The target is a DUF2922 domain-containing protein from Anaerosphaera, or possibly one domain of it.

Target sequence: MENAKSLELELSDVNEKVLKLSMFDPKDDIAREDIVNFEQAIVSSNVFLGPTGNIKEVSKAYIKEINIKEIL

Starting nanobody, numbered sequentially along the chain: QVQLVESGGGLVQAGGSLRLSCVVSGSTSSYPLLGWYRQAPGKQRELVAAIYRERFPVYVDSVKGRFTISKDNAKKTVYLQMNSLKPEDTADYFCNLVDLKPPPSDVWGQGTQVTVSS

A model of the two together, with the target as the first chain:
Amino acid sequence: MENAKSLELELSDVNEKVLKLSMFDPKDDIAREDIVNFEQAIVSSNVFLGPTGNIKEVSKAYIKEINIKEIL
Amino acid sequence: QVQLVESGGGLVQAGGSLRLSCVVSGSTSSYPLLGWYRQAPGKQRELVAAIYRERFPVYVDSVKGRFTISKDNAKKTVYLQMNSLKPEDTADYFCNLVDLKPPPSDVWGQGTQVTVSS
């Protein structure tokens, strides 16, 4: 089964390098506040390590949707 | 005092599956941020998957579509279902819990070894 919809997150570390994370089949009610709360949890705990250091922010969050129409 | 015990690791052929478990014991079962990490010999420990407040599961690119993180609150257990395993998934796997009550703190388990043969 192909992945039709995902939430993509880019987490920037203190040196502006990006750790990419994905959530599959995000709920339709995911809001900006959910992203901000997740960001605060990561930044305050420092549990995620980015490519060159601690994560400082979620710099990008977007919904990715892929639809495939087979012609044959 | 909170303790984490991982289990479910082992030797498996490429393409196979394993389910890791992380049993949480101690005074509380409510942790807003839970994660699985792995460390291969000679490499830094890296995030594999995490779940925030049971509604926000996230995965790194190298495992997306193959691994699933989940939690069973009744059993106080965090799981990592690993499918379509590859030799590059070979590592020690560790679970981590974060308590966000100030000051934030975390707890690590001792790890469970996963070895994927080609």

All structures here are computed, so every effect on binding is a prediction rather than a measurement.

The first variant carries R55W in the binder's CDR2. Put simply, the swap is predicted to make the binder stick more tightly. R55 forms salt bridges with the target's D29 and D34, whereas tryptophan packs against target K27, I30 and D34. A broad ring covering this patch seems to be worth more than the charge pairs it replaces. This variant becomes the baseline, the design on which further swaps are made.

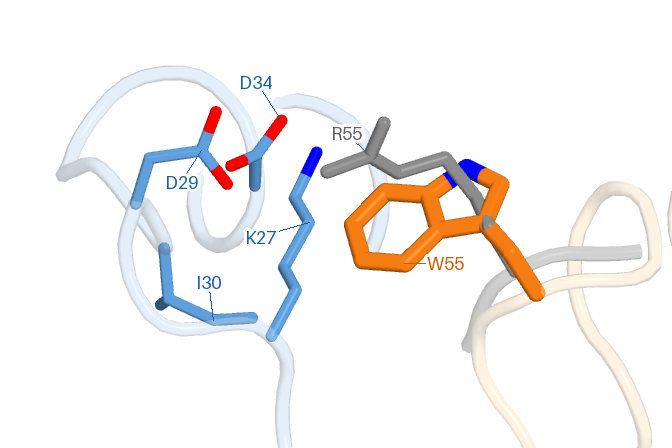
R55W beside target K27, D29, I30 and D34, with the old side chain gray, the new one orange and target residues blue. The close-ups each come from a single predicted structure, whose polar contacts are dashed; the text counts only contacts that most of the models share.

The next variant combines Y52K in CDR2 with D106G in CDR3. All told, it is predicted to bind far more weakly. Y52 lies against the target's helical N37, F38 and A41 and hydrogen-bonds to the N37 backbone, while lysine only grazes the helix. Position 106 merely brushes target V47 either way. The lost ring is the likelier cause, though the swaps are not separated.

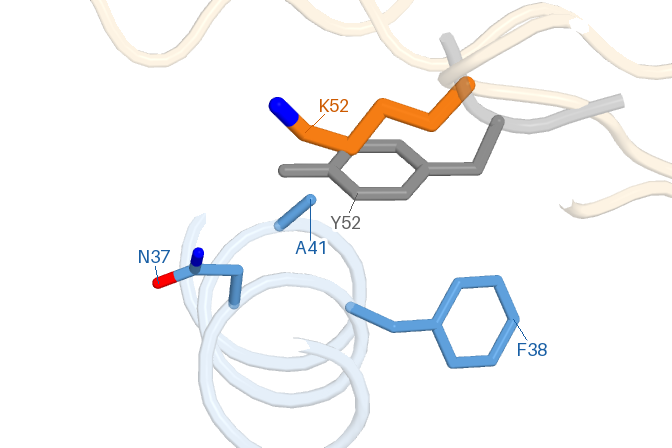
Y52K beside target N37, F38 and A41.

Adding F56M and P57Y to CDR2 should make binding tighter. Methionine keeps phenylalanine's contacts with target L9, M23 and F38 but gives up L7 and I35, and tyrosine only skims the target M23 that proline rests on. Elsewhere, binder L33 reaches target F48, W55 reaches target M23, and framework Q44 hydrogen-bonds to the backbone of target G50. Flexible methionine may let the surrounding interface settle better. Both swaps join the baseline.

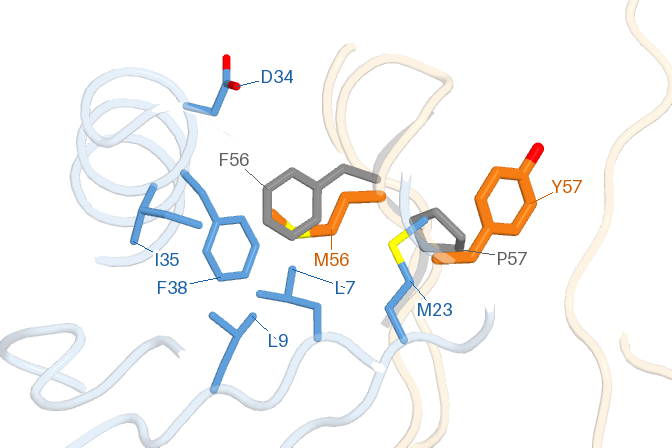
F56M and P57Y with target L7, L9, M23, D34, I35 and F38.

A binder carrying V98T in CDR3 roughly matches the baseline in predicted binding. Valine packs on target S45 and V47, which the more polar threonine hardly reaches. Binder P104 and W108 pick up contacts with those same residues, perhaps compensating. The baseline keeps V98.

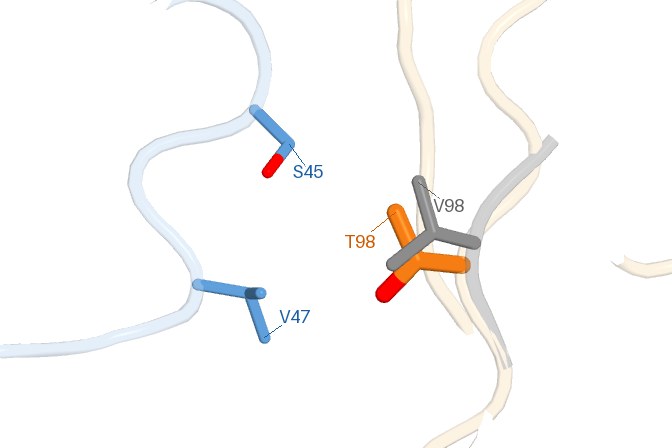
V98T beside target S45 and V47.

If the binder acquires L33V in CDR1 and M56V in CDR2, the complex is expected to be far less stable. L33 normally meets target I42 and F48, and M56 meets target L9, M23 and F38. The variant yields no reliable binding arrangement. Valine may be too short for either hydrophobic patch, but the blame cannot be divided.

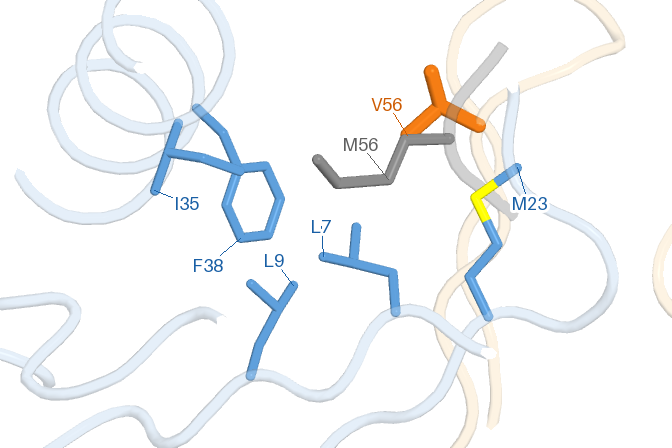
M56V, laid onto the baseline pose, with target L7, L9, M23, I35 and F38.

Pairing L33V with Y59L in CDR2 has a strongly detrimental predicted effect on affinity. V33 loses target I42 and F48 and only brushes A41. L59 retains the backbone-to-backbone hydrogen bond with target S22 but lacks tyrosine's packing on target F24. Hydrogen bonds from binder Q44, Y52 and K64 also disappear. Either smaller side chain could be responsible.

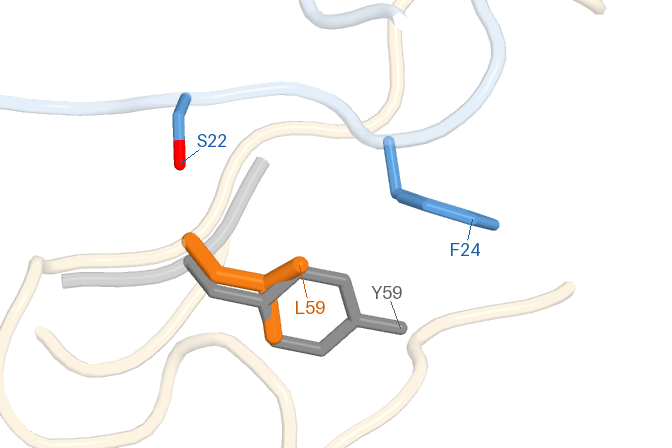
Y59L beside target S22 and F24.

L33G alone is predicted to make the binder stick far less tightly. Glycine has no side chain to offer target I42 and F48, and the model cannot place the binder with confidence. This single swap suggests that leucine's hydrophobic bulk anchors the interface, in keeping with both L33V variants.

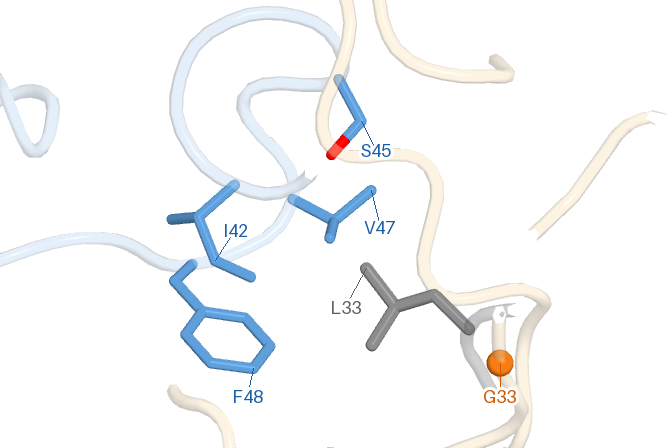
L33G, laid onto the baseline pose, with target I42, S45, V47 and F48.

The P104T variant, altered in CDR3, is expected to bind about as strongly as the baseline. Proline rests on target S44, while threonine hydrogen-bonds to it and also touches S45. A new bond to serine may gain little because water can satisfy the same groups. P104 stays.

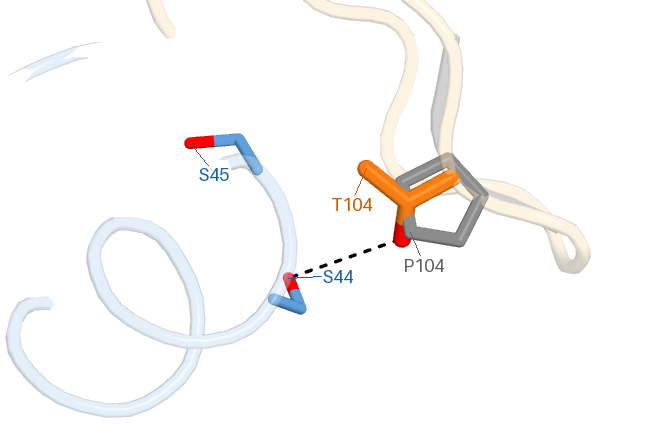
P104T beside target S44 and S45.

Adding W55R and Y57P, which restore two starting residues, should weaken binding. Arginine recovers a salt bridge with target D34 but gives up tryptophan's packing on target M23, K27, I30 and D34. Proline packs on target M23 again, and the hydrogen bond from binder Q44 is lost. The result agrees with the earlier preference for tryptophan, although two positions change here.

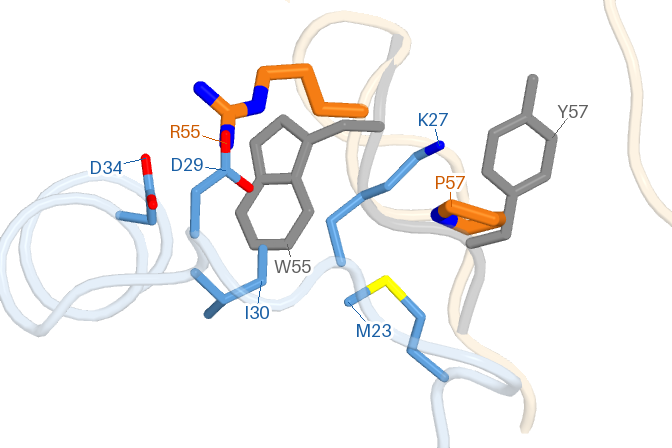
W55R and Y57P with target M23, K27, D29, I30 and D34.

With Y57W, the binder is about level with the baseline in modeled binding. Both rings make only glancing contact with target S22 and M23, so the extra bulk apparently finds nothing to fill. Y57 remains.

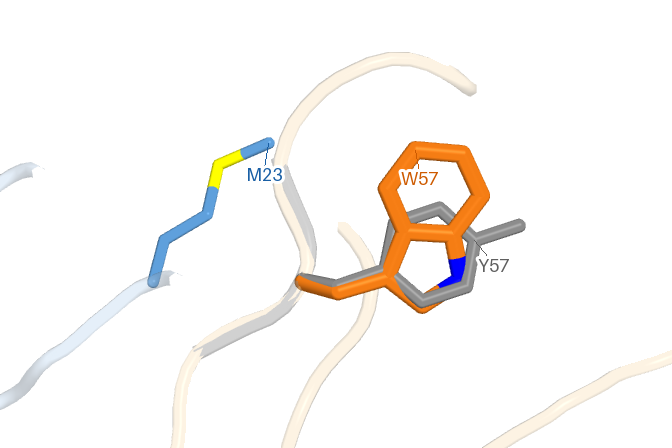
Y57W beside target M23.

Given Y59P, the complex is predicted to be much less stable. Proline has no backbone NH and restricts the chain's shape, making it a poor partner for a strand edge. The backbone hydrogen bond with target S22 and the packing on F24 both vanish, leaving P59 against target L21. Binder L33 also loses target F48, and Q44 and Y52 lose their hydrogen bonds, suggesting that the disturbance spreads.

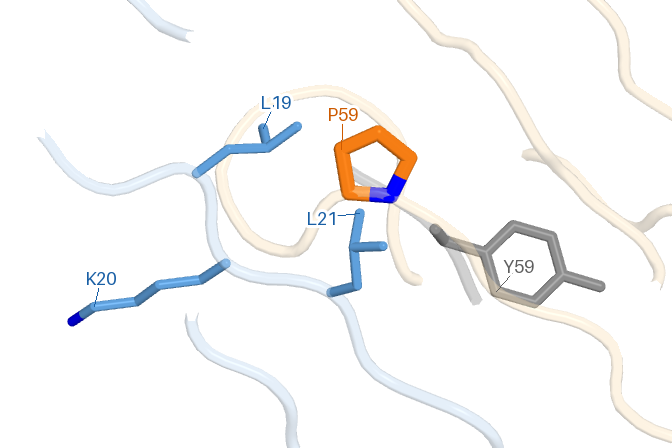
Y59P with target L19, K20 and L21, the old binder laid onto the new pose.

For Y57V, no real effect on affinity is expected. Valine just skims target S22, M23 and F24. Since removing the ring matters as little as enlarging it, this side chain probably contributes little. The baseline is unchanged.

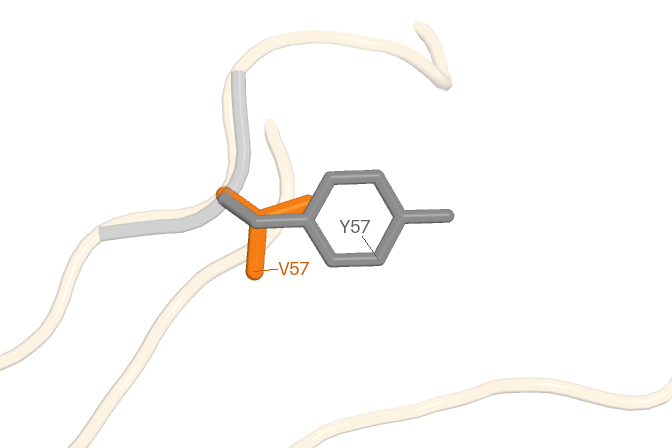
Y57V, with no target residue close enough to be drawn.

Y52D together with framework N96H is predicted to loosen the binder's grip greatly. No dependable pose emerges. Aspartate removes the ring that covers target F38 and A41 and puts a negative charge near target D34, whereas binder N96 only brushes target V47 to begin with. That points toward position 52 without clearing N96H.

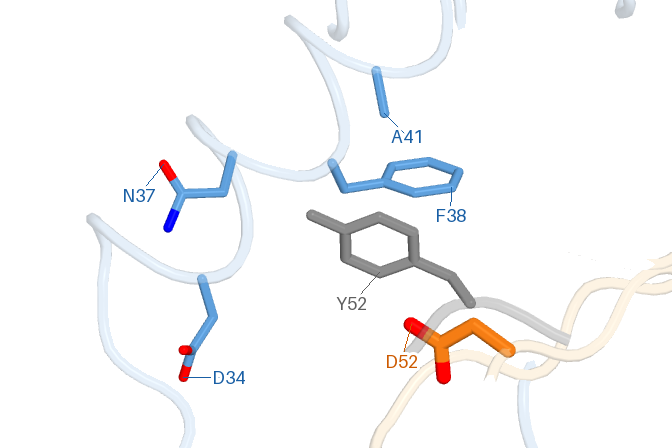
Y52D, laid onto the baseline pose, with target D34, N37, F38 and A41.

The variant with Y57F and V58Y in CDR2 binds far more weakly in the model. F57 packs on target M23, and Y58 extends beyond valine's partner, target L21, to target F48. The binder shifts, and its L33 and Y37 both lose F48. Given the tolerance at position 57, the likely explanation is that Y58 crowds a space suited to a small residue.

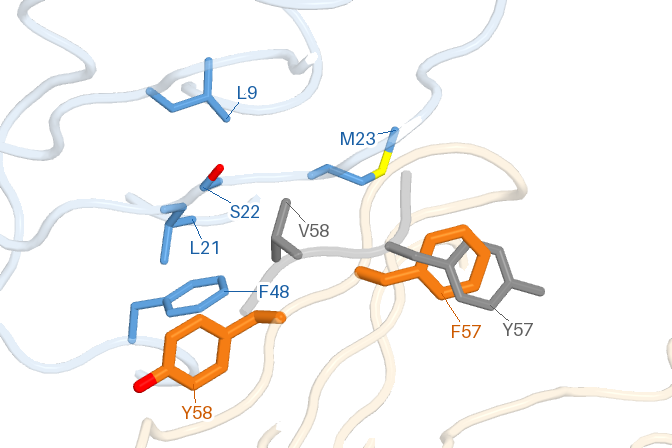
V58Y and Y57F with target L9, L21, S22, M23 and F48.

Adding Y52L and W55R should make binding much weaker. Leucine packs on target N37, F38 and A41 but cannot supply tyrosine's hydrogen bond to the N37 backbone. Arginine forms salt bridges with target D29 and D34 and a hydrogen bond to the D29 backbone, yet abandons target M23, K27 and I30. The added polar bonds seem unable to offset the loss of two aromatic residues.

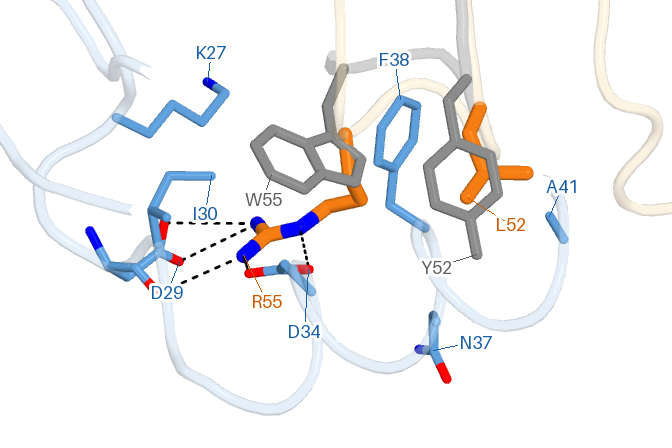
W55R and Y52L with target K27, D29, I30, D34, N37, F38 and A41.

Carrying Y57P alone, the binder about equals the baseline in predicted binding, and the swap is not kept. Proline regains target M23, while binder Q44 loses its bond to target G50 at no evident cost. This clarifies two earlier pairs: F56M probably drives the gain seen with P57Y, and W55R the loss seen with Y57P.

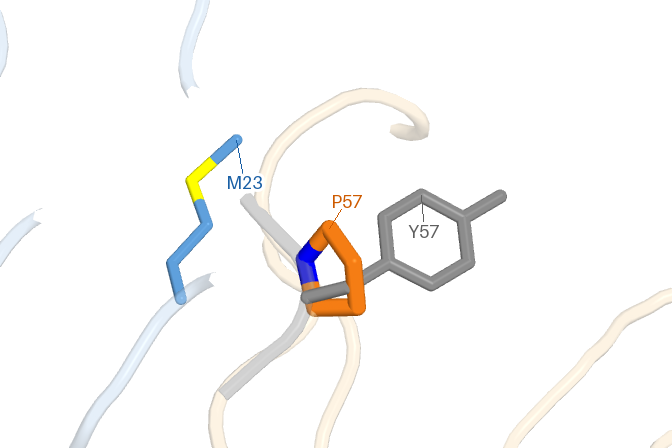
Y57P beside target M23.

With M56E and Y59F, the complex is expected to be far less stable. The model finds no convincing placement. Glutamate would bring a charge among the target's hydrophobic L9, M23 and F38, whereas Y59F removes only a hydroxyl. M56E is the more plausible cause, though neither swap is tested alone.

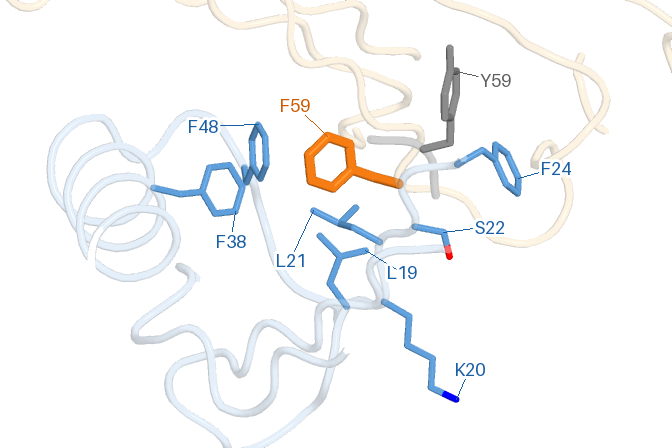
Y59F, laid onto the baseline pose, with target L19, K20, L21, S22, F24, F38 and F48.

The best design overall carries R55W, F56M and P57Y. It has a confidently modeled interface and is predicted to bind far better than the starting nanobody.

Final sequence: QVQLVESGGGLVQAGGSLRLSCVVSGSTSSYPLLGWYRQAPGKQRELVAAIYREWMYVYVDSVKGRFTISKDNAKKTVYLQMNSLKPEDTADYFCNLVDLKPPPSDVWGQGTQVTVSS

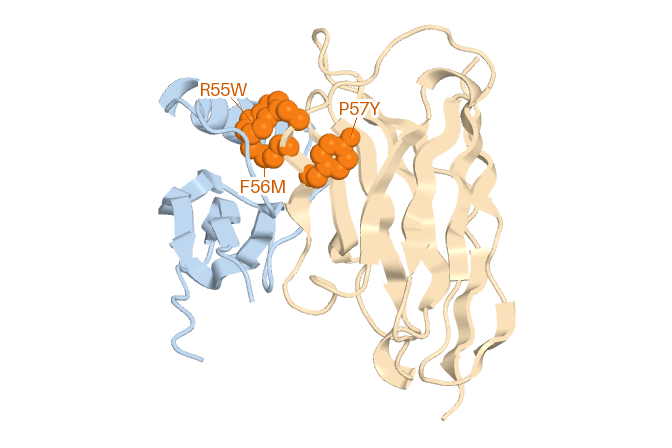
The final complex, with the target pale blue, the binder pale orange and side chains that differ from the start as orange spheres.

Against this target, the predictions favor hydrophobic side chains of the right size, supported by hydrogen bonds to the target's backbone. In CDR2, they favor tryptophan at 55 over target K27 and I30, methionine at 56 against target L9, M23 and F38, and compact valine at 58 on target L21. Tyrosine suits 52, where it covers the helix and bonds to target N37, and also 59, where its backbone pairs with target S22 and its ring meets F24. Leucine at 33 covers target I42 and F48, with the binder's framework Y37, L47 and CDR2 A50 also surrounding F48.

Binder positions 57, 98 and 104 tolerate the swaps tried without predicted gain. The predictions argue against shrinking L33, placing proline at 59 or returning to arginine at 55. Less certainly, since these swaps come in pairs, they disfavor replacing Y52, putting valine or a charge at 56, and enlarging V58.